The nanobody in this run covers a largely nonpolar patch, edged by charged side chains, on a bacterial protein of the gluconate 2-dehydrogenase subunit 3 family. The patch is built mostly from helices and the loops between them. None of these binders was made or assayed, so all structures and binding effects are predictions.

Target sequence: MLEAQAPADRAELANETTPTVAALFQKSTDRLDPFTRDCFAYLGPFAPKPATFDLEAMKAVWQVEDAKPTVKVLVDRGLLEYVPSMDRYQMHALLVMHANSLLTD

Starting nanobody: QVQLQESGGGLVQAGGSLRLSCAASGSGFVIFNMDWDRQAPGKQRELVATIALNRSTNYADSVKGRFTISRDNAKNTVYLQMNSLKPEDTAVYYCNAKWVTGSGKTGAYWGQGTQVTVSS

Residues are numbered sequentially along each chain, without an antibody numbering scheme. In the binder's CDR1, V30 rests against target P45, F46 and V61, and F32 against target Q63. In CDR2, L53 lies on target Y42, and R55 hydrogen-bonds to the backbone of target L103. In CDR3, V100 covers target A60 and V61, while the backbone of G102 hydrogen-bonds to target R88 and to the backbone of target D54.

Each round mutates the binder and compares the result with the current lead, the best design so far.

## Round 1: G102K

G102K leaves the nanobody an equally good binder in the prediction. The glycine's backbone hydrogen bonds to target D54 and R88 disappear as the pose shifts, and the lysine instead lies against target A47, bonding backbone to backbone. Binder V30 loses target F46 and V61, binder F32 gains target A60 and V61, and binder V100 trades target A60 for P45. Gains and losses seem to cancel, and the starting design remains the lead.

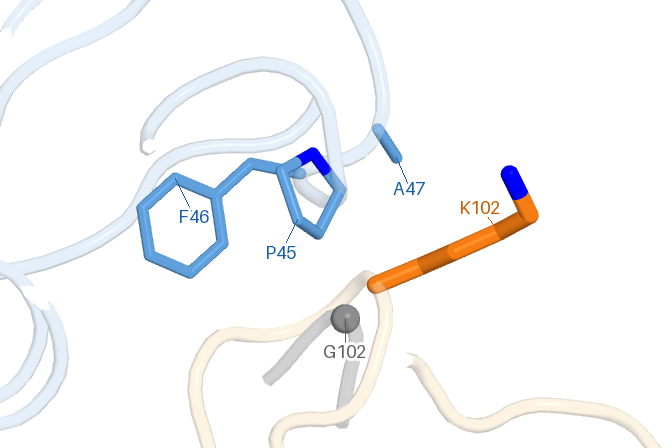
G102K near target P45, F46 and A47, with the old binder laid onto the new pose, the old side chain gray, the new one orange and target residues blue. Only one of the repeated predictions is pictured each time, with dashes for its possible hydrogen bonds; the text goes by what most predictions agree on, which may be fewer bonds.

## Round 2: T101V+G104L

There is reason to expect that T101V+G104L makes binding much weaker. In the lead, these CDR3 residues only graze the target, T101 at F46 and A57, and G104 at D54, E56 and A57. The variant cannot be placed reliably on the target. A leucine may be hard to fit beside that acidic stretch, but either mutation could be responsible, and both are dropped.

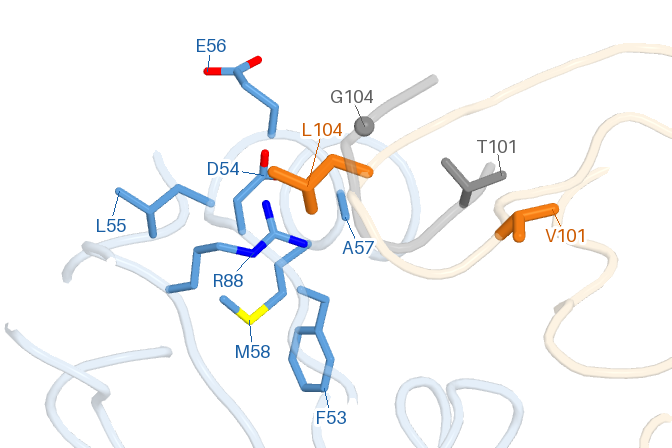
T101V+G104L laid onto the earlier design's pose, near target D54, E56, A57 and R88.

## Round 3: V30I+T101F

As a variant of the current lead, V30I+T101F is predicted to be a weaker binder. Binder I30 meets the same target residues as the valine, P45, F46 and V61, and F101 stays as marginal to target F46 and A57 as the threonine was. Binder L53 even gains target V61. These contacts do not explain the decline, and the pair is set aside.

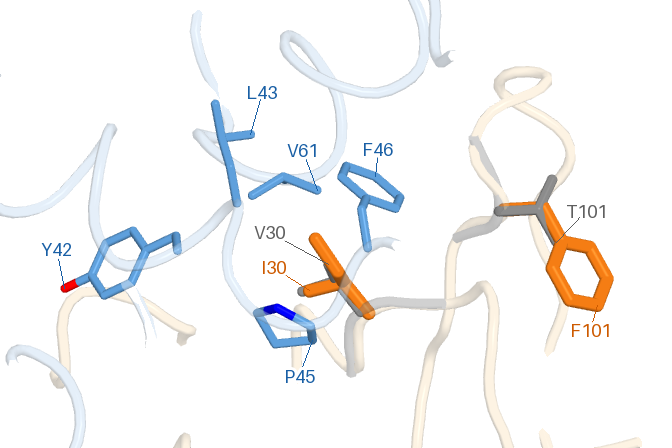
V30I+T101F beside target Y42, P45, F46 and V61.

## Round 4: F29V+L53Y

F29V+L53Y leaves predicted binding about as good as before. Position 29 in CDR1 brushes target P45 with either side chain. In CDR2, the tyrosine keeps the leucine's contact with target Y42 and extends to V61. Binder F32 also gains target A60, and framework residue A74 gains target L103. The broader contact brings no net benefit, so the lead is unchanged.

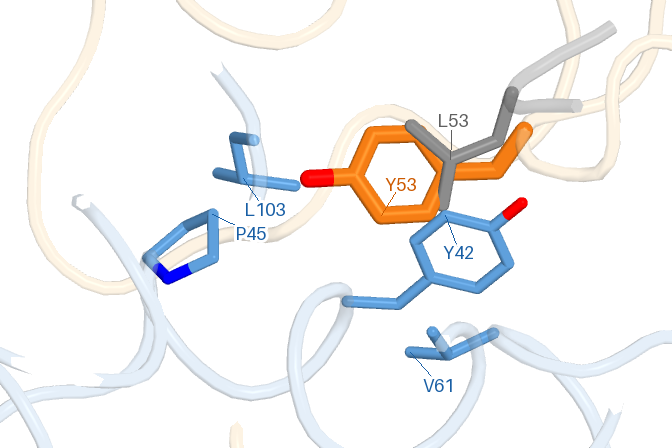
L53Y among target Y42, P45, V61 and L103.

## Round 5: V30L

V30L is expected to make binding much weaker. The valine sits against target P45, F46 and V61, whereas the leucine variant finds no dependable pose. Isoleucine kept those contacts in round 3, so shape may matter more than size: valine and isoleucine branch next to the backbone, while leucine carries its bulk farther out. V30 stays.

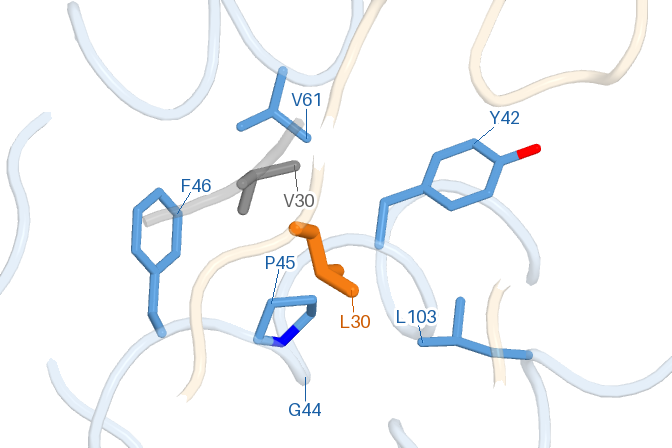
V30L laid onto the earlier design's pose, near target Y42, P45, F46 and V61.

## Round 6: L53W+S103G

Compared with the current lead, L53W+S103G is modelled as a far weaker binder. Binder L53 lay on target Y42, and S103 in CDR3 lightly met target D54 and R88; now no convincing complex emerges. Tryptophan could be too large for a site that accommodated tyrosine, or glycine could loosen CDR3. The round cannot separate these possibilities, and neither mutation is kept.

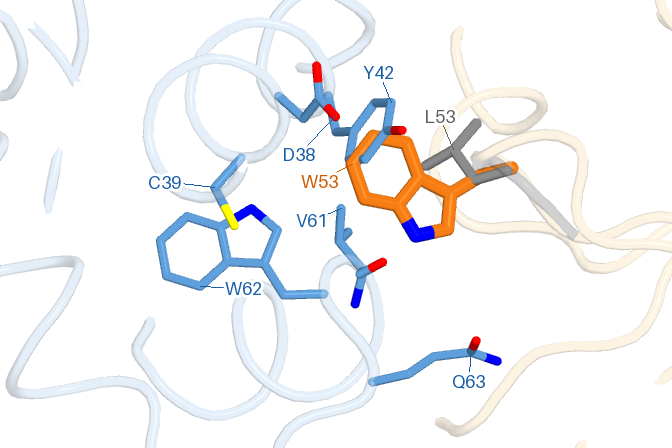
L53W laid onto the earlier design's pose, near target D38, Y42, V61 and W62.

## Round 7: F29H+V30I

F29H+V30I leaves an equally good binder, by prediction. The histidine has no lasting contact with the target, where the phenylalanine skimmed P45. Binder I30 holds target P45 and F46 but gives up V61, which binder F32 picks up. Isoleucine thus seems tolerable at position 30 in this pairing, but the lead stays as it is.

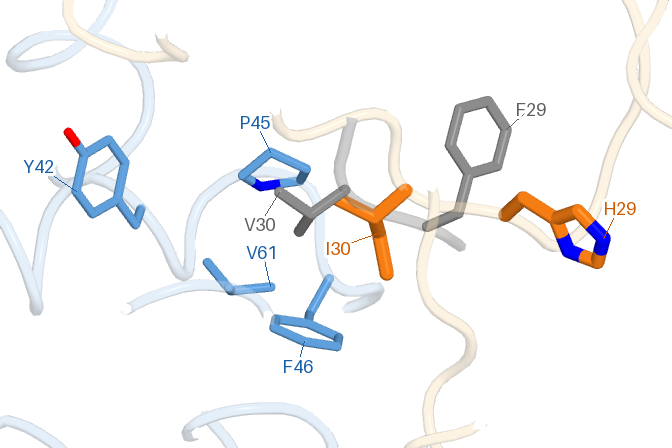
F29H+V30I near target Y42, P45, F46 and V61.

## Round 8: F29V

There is reason to expect that F29V alone makes binding stronger. The valine remains peripheral, grazing target F46 as well as P45. The clearer changes lie elsewhere: binder L53 gains a backbone hydrogen bond to target Y42, and binder A74 settles against target L103. A smaller side chain at position 29 may let the neighboring loops seat better. The result also suggests that L53Y offset this benefit in round 4. F29V enters the lead.

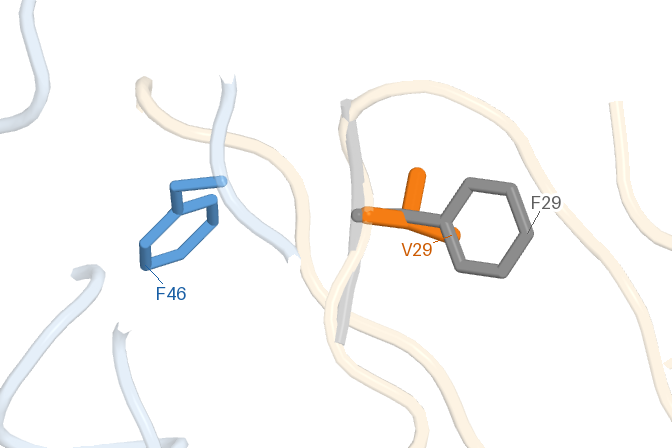
F29V next to target F46.

## Round 9: T101D

As a variant of the new lead, T101D is predicted to be a stronger binder. Like the threonine, the aspartate only skims target F46 and A57, and it forms no salt bridge with the target. Elsewhere, binder L53 gains target V61 and binder A74 gains target T104. The local contacts offer no explanation, though an effect on the shape of CDR3 is possible. T101D is carried forward.

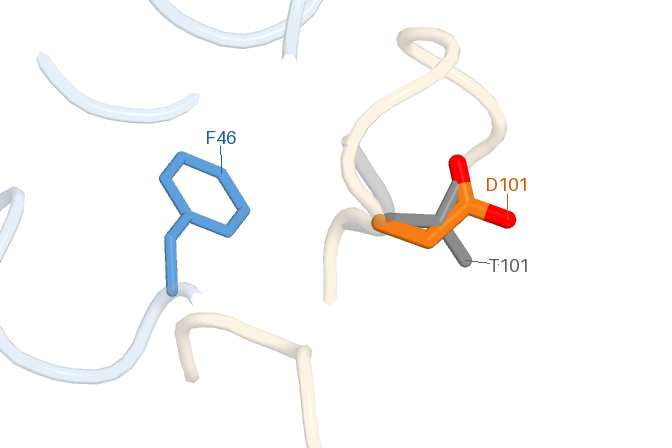
T101D next to target F46.

## Round 10: G28A

G28A leaves the nanobody's predicted binding essentially unchanged. This CDR1 glycine brushes target P45 and F46, and the alanine adds a similarly faint contact with A47. There appears to be room for a methyl group but little to gain from it, so the lead keeps G28.

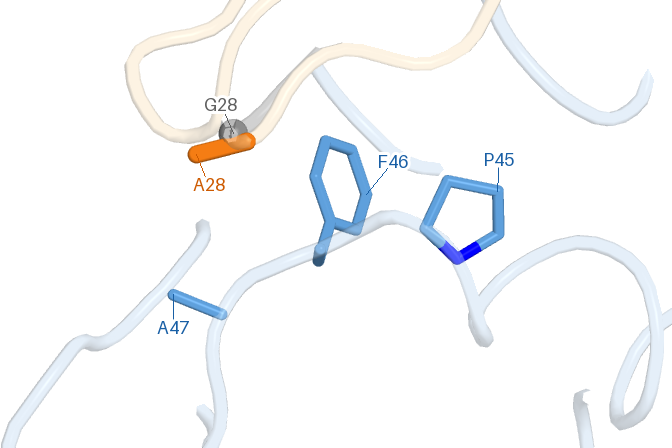
G28A beside target P45, F46 and A47.

## Round 11: N54F+S103D

N54F+S103D is expected to make binding stronger. In CDR2, the asparagine hardly reached target Y42, whereas the phenylalanine nestles against target F35, D38, Y42 and W62. Such an aromatic-rich site is a natural home for a nonpolar ring.

In CDR3, the serine's light contacts with target D54, E56 and R88 give way to a salt bridge between binder D103 and target R88. The aspartate also comes close to the like charge of target D54, and binder V100 loses target A57. The gains apparently outweigh these costs, although this round cannot divide the credit. Both mutations join the lead.

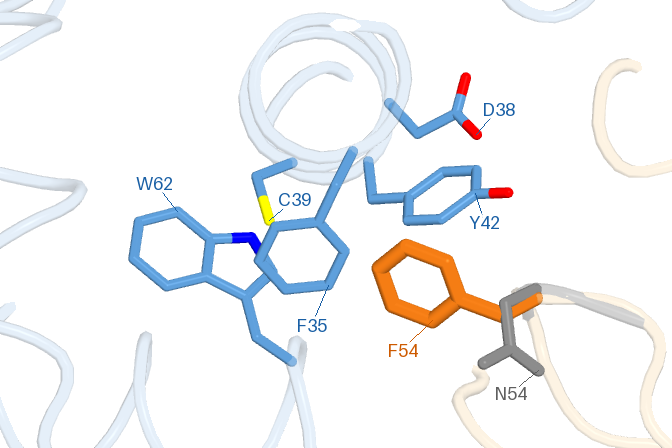
N54F among target F35, D38, C39, Y42 and W62.

## Round 12: F32I+G102P

Relative to the current lead, F32I+G102P is an equally effective binder in the model. Binder F32 by now only grazes target A60, V61 and Q63, and the isoleucine makes firmer contact with V61. The proline retains the backbone hydrogen bonds to target D54 and R88 and adds contact with target F46 and F53, while binder V100 regains target A57. The extra packing yields no net gain, and the pair is not adopted.

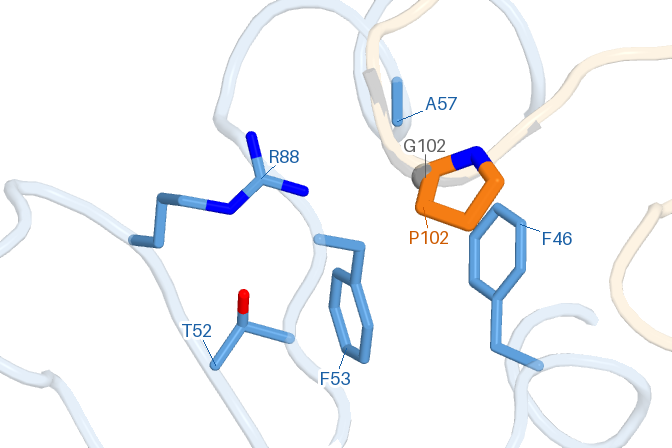
G102P near target F46, T52, F53, A57 and R88.

## Round 13: G102N

G102N leaves the nanobody a weaker binder in the prediction. The asparagine preserves the glycine's backbone hydrogen bonds, lies against target F46 and F53, and adds a hydrogen bond to the backbone of target T52. These contacts alone do not account for the loss. One possibility is that shedding water from a polar amide between nonpolar rings costs more than the new bond repays, a cost that proline and the relocated lysine would avoid. G102 stays.

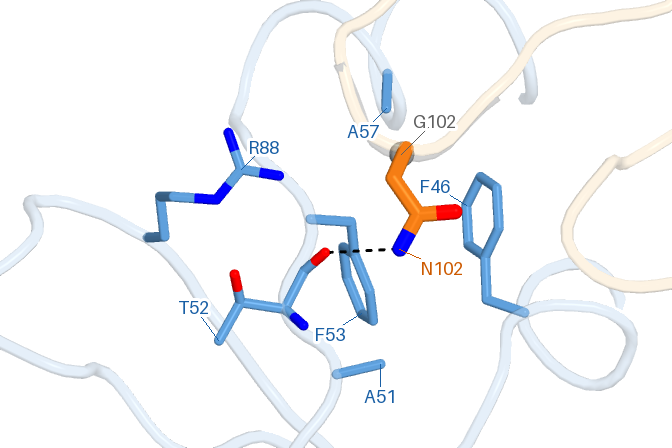
G102N near target F46, T52, F53, A57 and R88.

## Round 14: G104I

There is reason to expect that G104I makes binding much weaker. The glycine skimmed target D54, E56 and A57, whereas the isoleucine presses against D54 and E56. Binder G28 and N73 gain hydrogen bonds to target P45 and Y42, respectively, and binder D103 moves away from target D54, yet these changes do not compensate. A bulky hydrocarbon may crowd the acidic groups and screen them from water, or the loop may need glycine's flexibility. Either reading also fits the variant carrying G104L in round 2. G104 is retained.

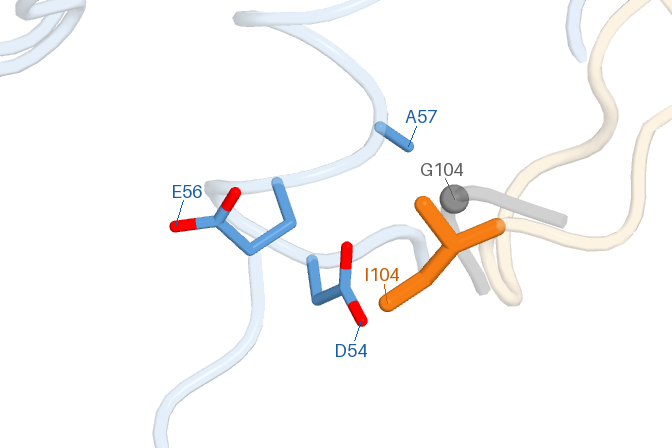
G104I against target D54, E56 and A57.

## Round 15: V29F

As a variant of the current lead, V29F is predicted to be a weaker binder. Both side chains only brush target P45 and F46, and binder G28 even gains a backbone hydrogen bond to target P45. The contacts do not show why the ring is less favorable, but the outcome agrees with round 8 in a different background. V29 stays.

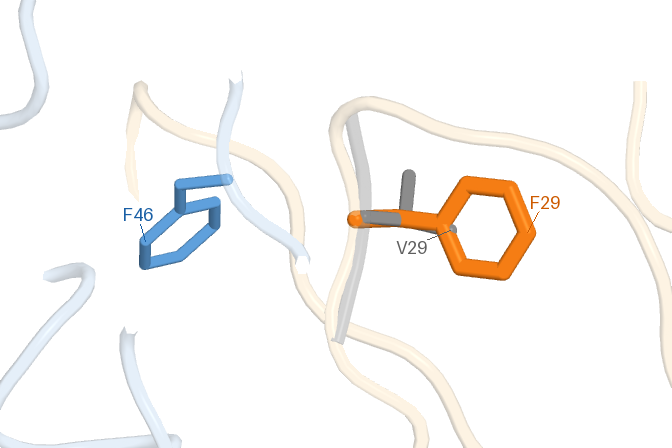
V29F next to target F46.

## Round 16: F54L

F54L leaves a far weaker predicted binder. The leucine keeps target Y42 but loses F35, D38 and W62. Being hydrophobic is evidently not enough here, and the ring's reach and flat face probably matter. This supports a substantial role for the phenylalanine in round 11, and binder F54 is kept.

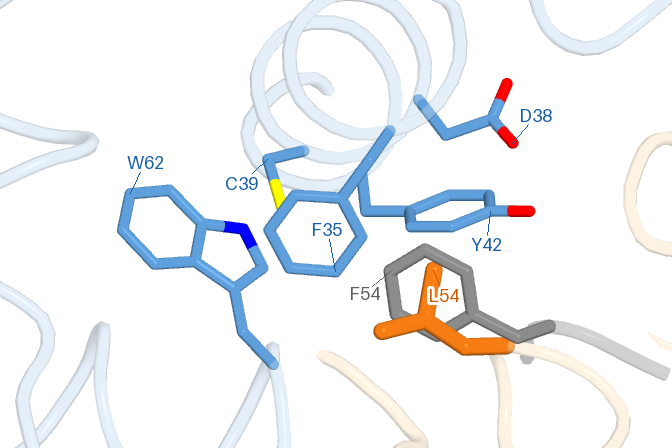
F54L among target F35, D38, C39, Y42 and W62.

## Round 17: V29I

V29I is expected to make binding neither stronger nor weaker. Isoleucine grazes target P45 and F46 just as valine does, suggesting that either compact, branched side chain suits this edge of the interface. The lead keeps its valine.

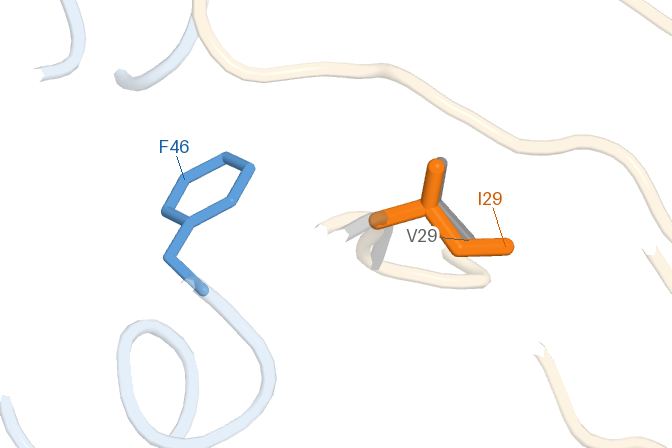
V29I next to target F46.

## The resulting design

The best design overall is the lead from round 11, carrying F29V+N54F+T101D+S103D. It is predicted to bind far more strongly than the starting nanobody, and its interface is modelled with confidence.

Final sequence: QVQLQESGGGLVQAGGSLRLSCAASGSGVVIFNMDWDRQAPGKQRELVATIALFRSTNYADSVKGRFTISRDNAKNTVYLQMNSLKPEDTAVYYCNAKWVDGDGKTGAYWGQGTQVTVSS

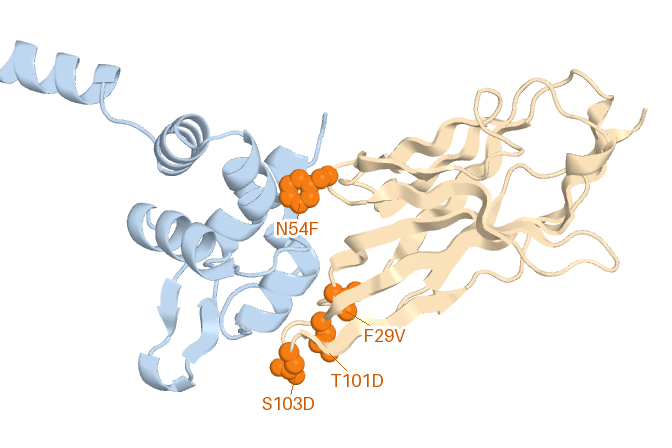
The whole final complex, with the target pale blue, the binder pale orange and side chains that differ from the start as orange spheres.

## What this target wants

The predictions favor a well-fitted nonpolar core. Binder position 54 does best with phenylalanine, reaching target F35, D38, Y42 and W62. Position 30 suits valine against target P45, F46 and V61, with isoleucine sometimes tolerated. Binder L53 on target Y42, V100 on target A60 and V61, and A74 on target L103 and T104 complete the packing.

Around that core, the favored design has salt bridges from binder R55 to target D105 and from binder D103 to target R88, though neither was tested on its own. Backbone hydrogen bonds tie binder L53 to target Y42, and binder G102 to target D54 and R88. At the margins, the predictions prefer valine or isoleucine at binder position 29 and aspartate at 101, although both positions make little direct contact.

The predictions argue against leucine at binder positions 30 and 54, phenylalanine at 29, asparagine at 102 and bulky hydrophobic replacements for G104. Tryptophan at 53 is suspect, but was tried only in a pair. Added contacts often bring no predicted gain on this surface, so the favored side chains are those whose shape and polarity match the site.